# Tuning a minibinder against a GntR-type protein

The surface this binder covers is a stretch of β-strand and a neighboring helical segment on an HTH gntR-type domain-containing protein. It offers a mix of hydrophobic side chains, exposed backbone and charged groups. A 64-residue minibinder lays its own strands across it.

Target sequence: MSMLLLPQLDRESTAPIWFQIMRAVESRIADGTWSPGDRLPSESELCAHFSASRTSVRDALSRLESAGIISRQQGKGAFVERAQGPSAWTLPSAPSLLGEYSEDGRSALSSVILRAGIEPLPSWAAAVVGRDSPDGQGFVIERVRAVGSRTAVHVINYLPTRFAGVLPDLRDPRASLYAAITKVAGVRIARMHRTIEAAAADRALAGLLEVEPGHPIVVVEAVAYDQVGDPIDFSRASVRTDRLRVSVDTGFDAAGMTSETASGRYPATLRPSRGVDARPPR

Starting binder: MEKFKLIKEYKDKFGKYTVYVLEDEEGNEVLYVKKPEEKRYIAGYNKDGFFEIKELKEPLEIEE

In silico complex, binder last:
Amino acid sequence: MSMLLLPQLDRESTAPIWFQIMRAVESRIADGTWSPGDRLPSESELCAHFSASRTSVRDALSRLESAGIISRQQGKGAFVERAQGPSAWTLPSAPSLLGEYSEDGRSALSSVILRAGIEPLPSWAAAVVGRDSPDGQGFVIERVRAVGSRTAVHVINYLPTRFAGVLPDLRDPRASLYAAITKVAGVRIARMHRTIEAAAADRALAGLLEVEPGHPIVVVEAVAYDQVGDPIDFSRASVRTDRLRVSVDTGFDAAGMTSETASGRYPATLRPSRGVDARPPR
Amino acid sequence: MEKFKLIKEYKDKFGKYTVYVLEDEEGNEVLYVKKPEEKRYIAGYNKDGFFEIKELKEPLEIEE
């Protein structure tokens, strides 16, 4: 019965096999087909159902376990867990959206592309990035992004059309968009301007983020500029902060702030900016 | 063999890739990306409505 409710894998998808398995299991838990306390199929049963390696099944289950979605009981199998709220003192410290650009091209977040293509830019995106898109078109990419297996961010990027060639580099779910742009297009990100606001998830966004409509979110809009000051990406990210906290590290010199502030130690939710690690509060 | 109608072509300023906006026989738009060393990719929605990016072993036949 329960095995018949799991979809088959899409072997033609660029999403890794382990990720597809993880999402299939997670969605049966999220829709209530499997409830807290229910026992999952064994690794052998999952391998047989998905026609997948033990490594792929093990990877998927390990990610669900580290995310707290399932637990294992030695000799008894794996079980669905109850969700834990953000007040749990074991809540993971996730990287800030402001620091997601990685040096080596690997993101701490994994991504699923919902949509990507050459599309007419809306007027407000065209005002930012449209000068390099003379036909009014832009490269638009829409993703959901996860910390481990836990969806935490919805993001849309609006770019000049010349960056559409980065799409093949985004087949890896852990690929960084900005690292791909740097590699493929030969530009360097030199500055970012970010605006942060609180909002309530509308119905469509709530479905994508796995929350109820009206759930609090943090919206981060960003404009990235290249080495000559041209805007090359306008992005809007919507974050459920119970799964991914937003962190800002700020550096100050002795002329600007006291030594307490100069440590980059904004209060408990902020990280230091001077290379001294100060952790966000638990 | 499925044939694709060319809608628009975008070339990288440094010659590293070309992006074609194509229309399939059903009228759906897809992206076709050619990179150096004969690497070719198609991106679009599969029959279940999910977005995919796939590497191609053979070039597409494109008609204008």
């Amino acid at each position: 019965m329960s095995m018949l409710l799991l979809p088959q894998l899409d072997r033609e998808s660029t999403a890794p096999i382990w990720f597809q398995i993880m999402r299939a299991v997670e969605s049966r838990i999220a829709d209530g087909t499997w409830s807290p306390g229910d026992r999952l199929p064994s690794e052998s049963e999952l391998c047989a159902h998905f026609s997948a390696s033990r490594t792929s099944v093990r990877d998927a289950l390990s990610r669900l376990e580290s995310a707290g979605i399932i637990s294992r009981q030695q000799g008894k199998g794996a079980f669905v867990e109850r969700a834990q709220g953000p007040s749990a003192w074991t809540l993971p410290s996730a990287p800030s959206l402001l620091g997601e650009y990685s040096e080596d091209g690997r993101s701490a977040l994994s991504s699923v592309i919902l949509r990507a293509g050459i599309e007419p830019l809306p007027s407000w995106a065209a005002a930012v990035v449209g000068r390099d898109s003379p036909d009014g078109q832009g490269f638009v990419i829409e993703r959901v992004r996860a910390v481990g297996s836990r969806t935490a961010v919805h993001v849309i990027n609006y770019l000049p059309t010349r960056f559409a060639g980065v799409l093949p580099d985004l087949r890896d779910p852990r690929a960084s968009l900005y690292a791909a742009i740097t590699k493929v297009a030969g530009v360097r990100i030199a500055r970012m301007h970010r605006t942060i606001e609180a909002a309530a998830a509308d119905r469509a966004l709530a479905g994508l983020l796995e929350v109820e409509p009206g759930h609090p979110i943090v919206v981060v809009e960003a404009v990235a500029y290249d080495q000559v000051g041209d805007p090359i990406d306008f992005s809007r990210a919507s974050v459920r902060t119970d799964r991914l906290r937003v962190s800002v590290d700020t550096g100050f010199d002795a002329a600007g702030m006291t030594s307490e502030t100069a440590s980059g130690r904004y209060p408990a939710t902020l990280r230091p900016s001077r290379g001294v690690d100060a952790r966000p509060p638990r | 063999m499925e044939k694709f109608k060319l809608i628009k072509e975008y070339k990288d300023k440094f010659g590293k890739y070309t992006v074609y906006v194509l229309e399939d026989e059903e009228g759906n738009e897809v992206l076709y990306v050619k990179k150096p060393e004969e690497k070719r990719y198609i991106a679009g929605y599969n029959k279940d409505g999910f977005f995919e990016i796939k590497e191609l072993k053979e070039p597409l036949e494109i008609e204008e």

Every structure and every change in binding here is computed rather than measured. Each step makes one substitution in the parent, meaning the best design so far.

## Step 1: Val19 to Ser

Val19, on the binder's second strand, rests against target Ala164. Does serine here leave the target more firmly bound than the parent does?

Prediction: No, about as firmly, so the parent stays.

Ser19 hydrogen-bonds to the backbone of target Gly165. Binder Val33 also reaches that glycine, while binder Leu31 loses touch with target Gly117. The polar contact may roughly repay the lost packing.

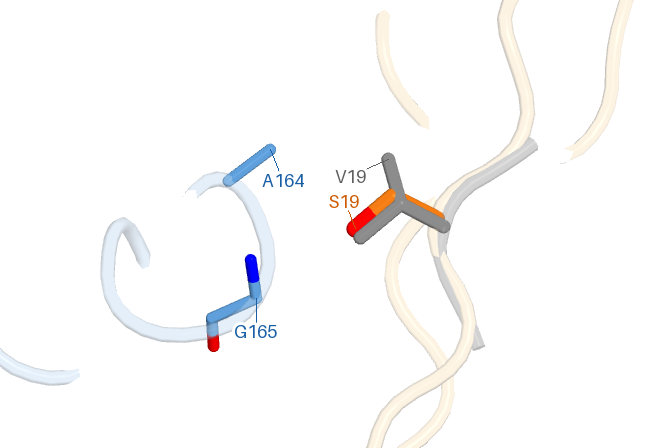
Val19 to Ser beside target Ala164 and Gly165, with the old side chain gray, the new one orange and target residues blue. In every panel, a dashed line is a polar contact in that particular model; a bond that most other predictions lack is treated as absent in the text.

## Step 2: Ile53 to Tyr

Binder Ile53, on the fifth strand, nestles against target Leu167 and Arg171. Would we expect a tyrosine variant to bind less well than the parent?

Prediction: Yes, far weaker binding is expected. Ile53 stays.

The variant cannot be placed reliably on the target, so there are no new contacts to read. A long, rigid ring is probably too bulky for this spot.

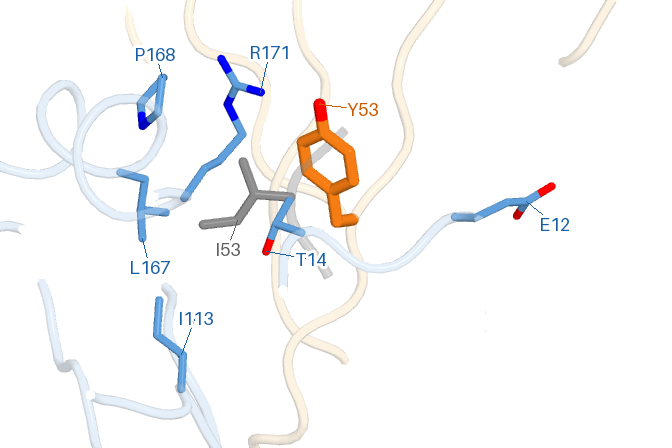
Ile53 to Tyr, laid onto the parent's pose, near target Ile113, Leu167, Pro168 and Arg171.

## Step 3: Phe51 to Gln

On the same binder strand, Phe51 lies against target Ile113, Arg115 and Ala116. True or false: with glutamine here, the binder no longer binds as well as the parent?

Prediction: True, it binds far less well. Phe51 is kept.

No trustworthy bound arrangement emerges. A flexible, polar amide is likely a poor replacement for the broad nonpolar face that covers the target's strand.

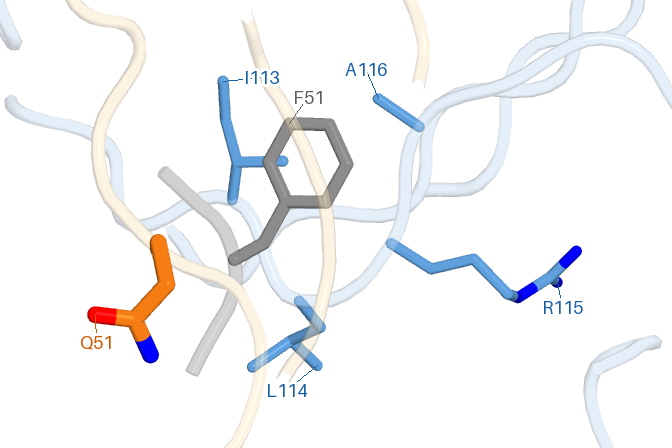
Phe51 to Gln with target Ile113, Leu114, Arg115 and Ala116.

## Step 4: Leu31 to His

Leu31, on the binder's third strand, touches target Gly117. Does a histidine variant retain, exceed or fall short of the parent's binding?

Prediction: It falls far short, and the parent stands.

Where this variant would sit is uncertain. Step 1 loses the Gly117 contact with no net predicted cost, so the likelier trouble is fitting histidine's polar ring into the interface.

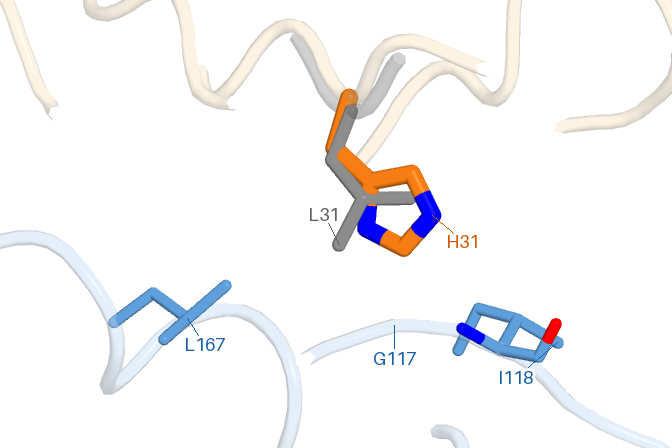
Leu31 to His, laid onto the parent's pose, near target Gly117, Ile118 and Leu167.

## Step 5: Lys35 to Arg

Further along the third strand, binder Lys35 leans on target Pro168 and forms a salt bridge with Asp169. Does arginine hold the target more firmly?

Prediction: Yes, more firmly. This variant becomes the parent.

Arg35 keeps both interactions, adds a hydrogen bond to the backbone of target Gly165 and touches Val184. Its broad guanidinium group may suit this helical surface better than lysine's amine, though that does not establish that the added contacts cause the gain.

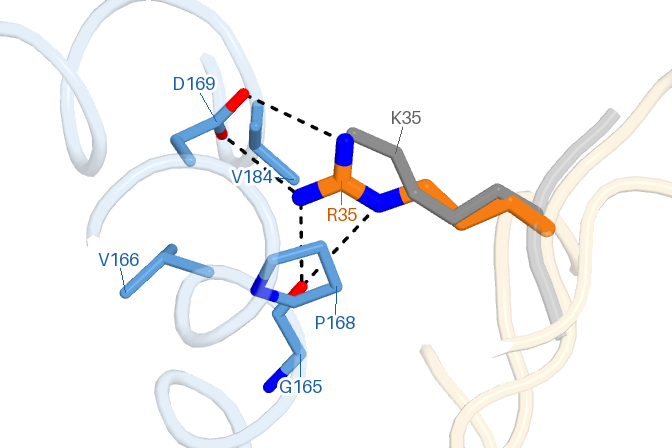
Lys35 to Arg with target Gly165, Pro168, Asp169 and Val184.

## Step 6: Arg35 to Glu

Binder Arg35 now meets target Gly165, Pro168, Asp169 and Val184. Should we anticipate weaker binding with glutamate in its place?

Prediction: Yes, weaker binding is anticipated. Arg35 remains.

Glu35 keeps only the contact with Pro168. Placing a negative charge near target Asp169 plausibly turns an attraction into a repulsion.

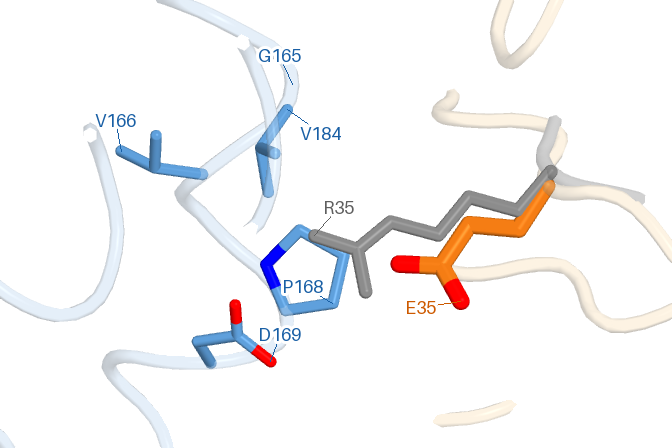
Arg35 to Glu with target Gly165, Pro168, Asp169 and Val184.

## Step 7: Phe50 to Ser

Phe50, on the binder's fifth strand, makes no lasting contact with the target. True or false: serine here weakens binding relative to the parent?

Prediction: False, it binds about as well. The parent is unchanged.

Ser50 does not engage the target either, although binder Tyr45 shifts its hydrogen bond from the backbone of target Leu114 to that of Ala116. Neighboring side chains on a strand point opposite ways, so position 50 probably faces away from the surface that binder Phe51 covers.

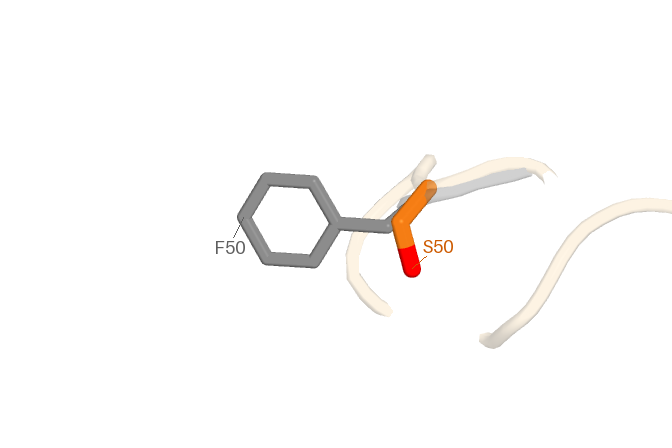
Phe50 to Ser, with no target residue close enough to draw.

## Step 8: Ile53 to Val

Valine shortens binder Ile53 by one carbon where it meets target Leu167 and Arg171. Does the variant match, beat or trail the parent's binding?

Prediction: It roughly matches it, and Ile53 carries forward.

Val53 reaches the same target residues. Taken with the tyrosine result, this suggests a site that accepts compact, branched hydrophobic side chains but has little room to spare.

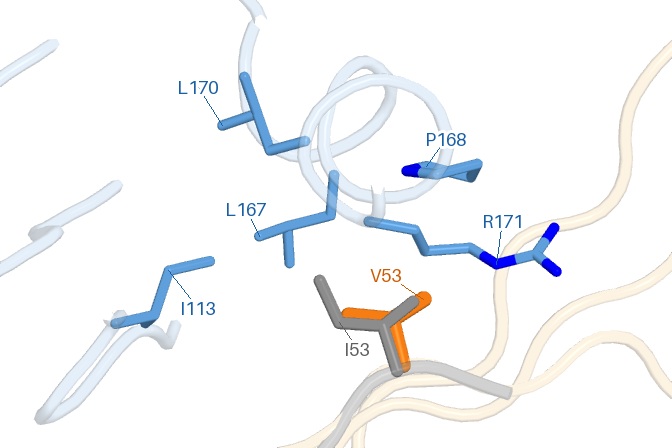
Ile53 to Val near target Ile113, Leu167, Leu170 and Arg171.

## Step 9: Lys8 to Asp

In the parent, Lys8 on the first strand forms a salt bridge with Asp135 in a target loop. Is the target held more firmly with aspartate here?

Prediction: No, about as firmly. Lys8 stays.

Asp8 finds no stable partner, and binder Leu31 loses its contact with target Gly117. The salt bridge seems to contribute little, as is common when water can surround both charges.

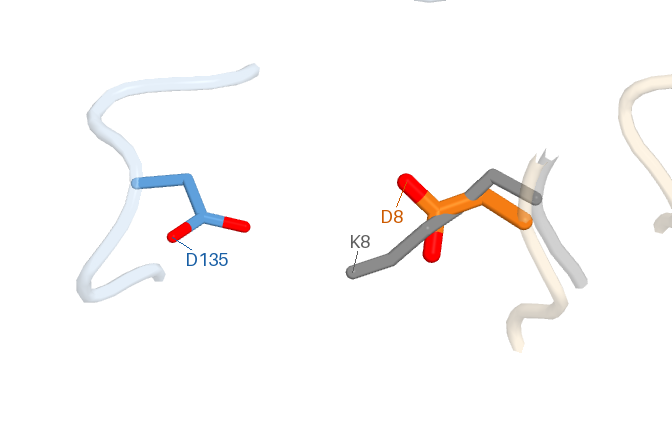
Lys8 to Asp beside target Asp135.

## Step 10: Phe51 to Arg

The ring of binder Phe51 spans target Ile113, Arg115 and Ala116. Would one expect arginine here to bind less well?

Prediction: Yes, much weaker binding is expected. The parent keeps Phe51.

Arg51 touches Ala116 and hydrogen-bonds to its backbone, but gives up Ile113 and Arg115. Binder Tyr41 also loses target Arg171, and binder Tyr45 loses its hydrogen bond to target Leu114. As with glutamine, lost nonpolar coverage is a likely cause, perhaps compounded by a positive charge near target Arg115.

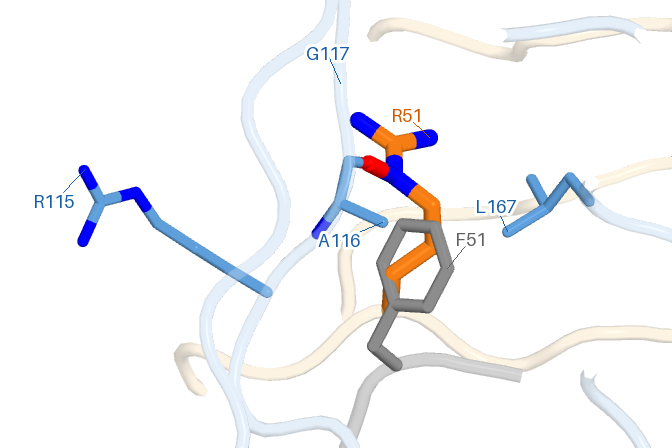
Phe51 to Arg, with the parent laid onto the new pose, near target Arg115, Ala116, Gly117 and Leu167.

## Step 11: Arg35 to Ala

Alanine cuts binder Arg35, which reaches target Gly165, Pro168, Asp169 and Val184, back to a methyl group. True or false: the binder no longer binds as well as the parent?

Prediction: False, it binds about as well. Arg35 is retained.

Ala35 has no consistent target contact, and binder Tyr17 loses its hydrogen bond to the backbone of target Arg162. The contacts do not explain this result, which cautions against crediting arginine's edge over lysine to its extra interactions.

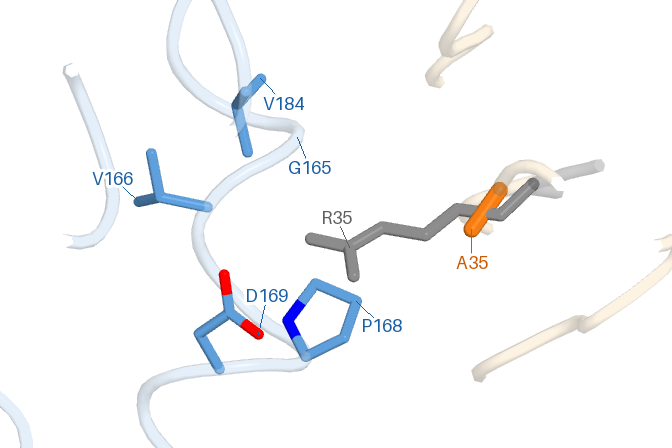
Arg35 to Ala with target Gly165, Pro168, Asp169 and Val184.

## Step 12: Val33 to Ala

Val33, on the binder's third strand, sits against target Pro168. Does an alanine variant retain, exceed or fall short of the parent's binding?

Prediction: It falls short, so Val33 stays.

Ala33 still touches Pro168, so a lost partner cannot be the explanation. Valine's extra methyl groups probably fill the space beside the proline ring more completely, and its preference for strands may help too.

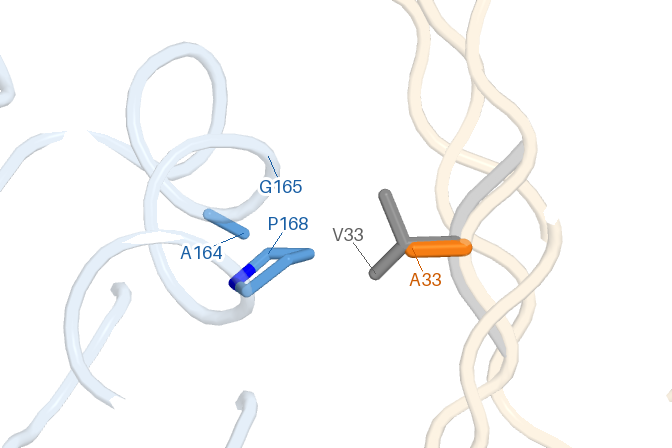
Val33 to Ala with target Ala164, Gly165 and Pro168.

## Step 13: Lys47 to Glu

Lys47 lies in a binder loop and has no persistent contact with the target. Does switching it to glutamate give a firmer hold?

Prediction: No, the hold is about the same, and the parent stands.

Glu47 also stays clear of the target. The position is presumably too far from the interface for its charge to matter much.

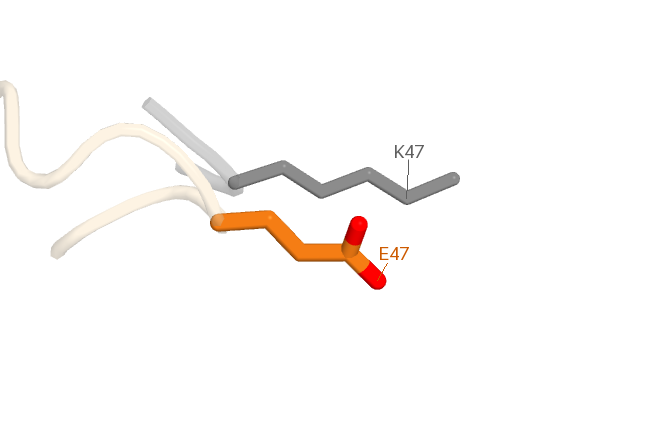
Lys47 to Glu, with the parent laid onto the new pose and no target residue near enough to draw.

## Step 14: Tyr10 to Ile

Tyr10, on the binder's first strand, lies against target Ile118 and Thr161. Would we anticipate weaker binding with isoleucine?

Prediction: No, better binding is anticipated. This variant becomes the parent.

Ile10 keeps both partners and adds target Arg162. Binder Lys8 gains a hydrogen bond to target Gln137, and binder Glu29 gains one to the backbone of target Ile118, while binder Leu31 leaves target Gly117. The smaller, branched side chain may let this part of the sheet settle closer.

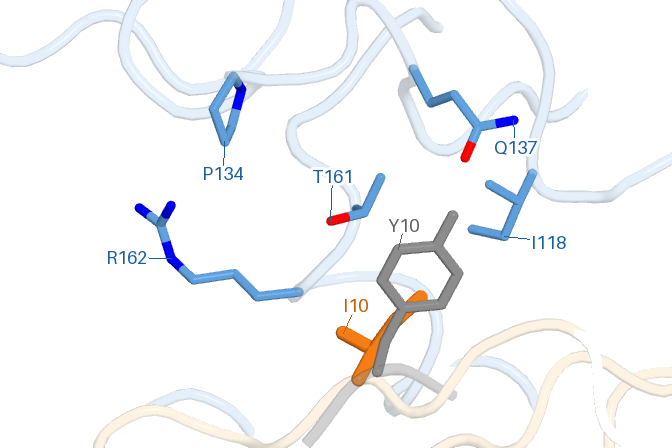
Tyr10 to Ile with target Ile118, Gln137, Thr161 and Arg162.

## The resulting design

The best design carries Lys35 to Arg and Tyr10 to Ile. It is predicted to bind far better than the starting binder, and its interface is modelled with confidence.

Final binder: MEKFKLIKEIKDKFGKYTVYVLEDEEGNEVLYVKRPEEKRYIAGYNKDGFFEIKELKEPLEIEE

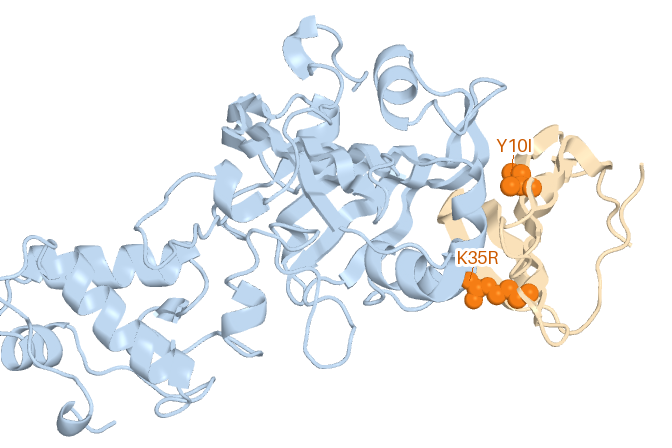
The final complex, with the target pale blue, the binder pale orange and the substituted side chains, Ile10 and Arg35, as orange spheres.

## What this target wants

The predictions favor a closely fitted, largely hydrophobic binder face. That means phenylalanine at binder position 51 over target Ile113, Arg115 and Ala116, and isoleucine or valine at 53 against target Leu167 and Arg171. They prefer valine to alanine at 33, beside target Pro168, isoleucine to tyrosine at 10, beside target Ile118, and leucine to histidine at 31.

At binder position 35, near target Asp169, they favor arginine over lysine, although alanine does about as well as arginine. Binder positions 8, 19, 47 and 50 tolerate the substitutions tried.

The largest predicted losses mark what to avoid in the binder: polar or charged replacements for Phe51, histidine at 31 and a bulky ring at 53. Shrinking Val33 or placing an acid at 35 carries a smaller but clear predicted cost.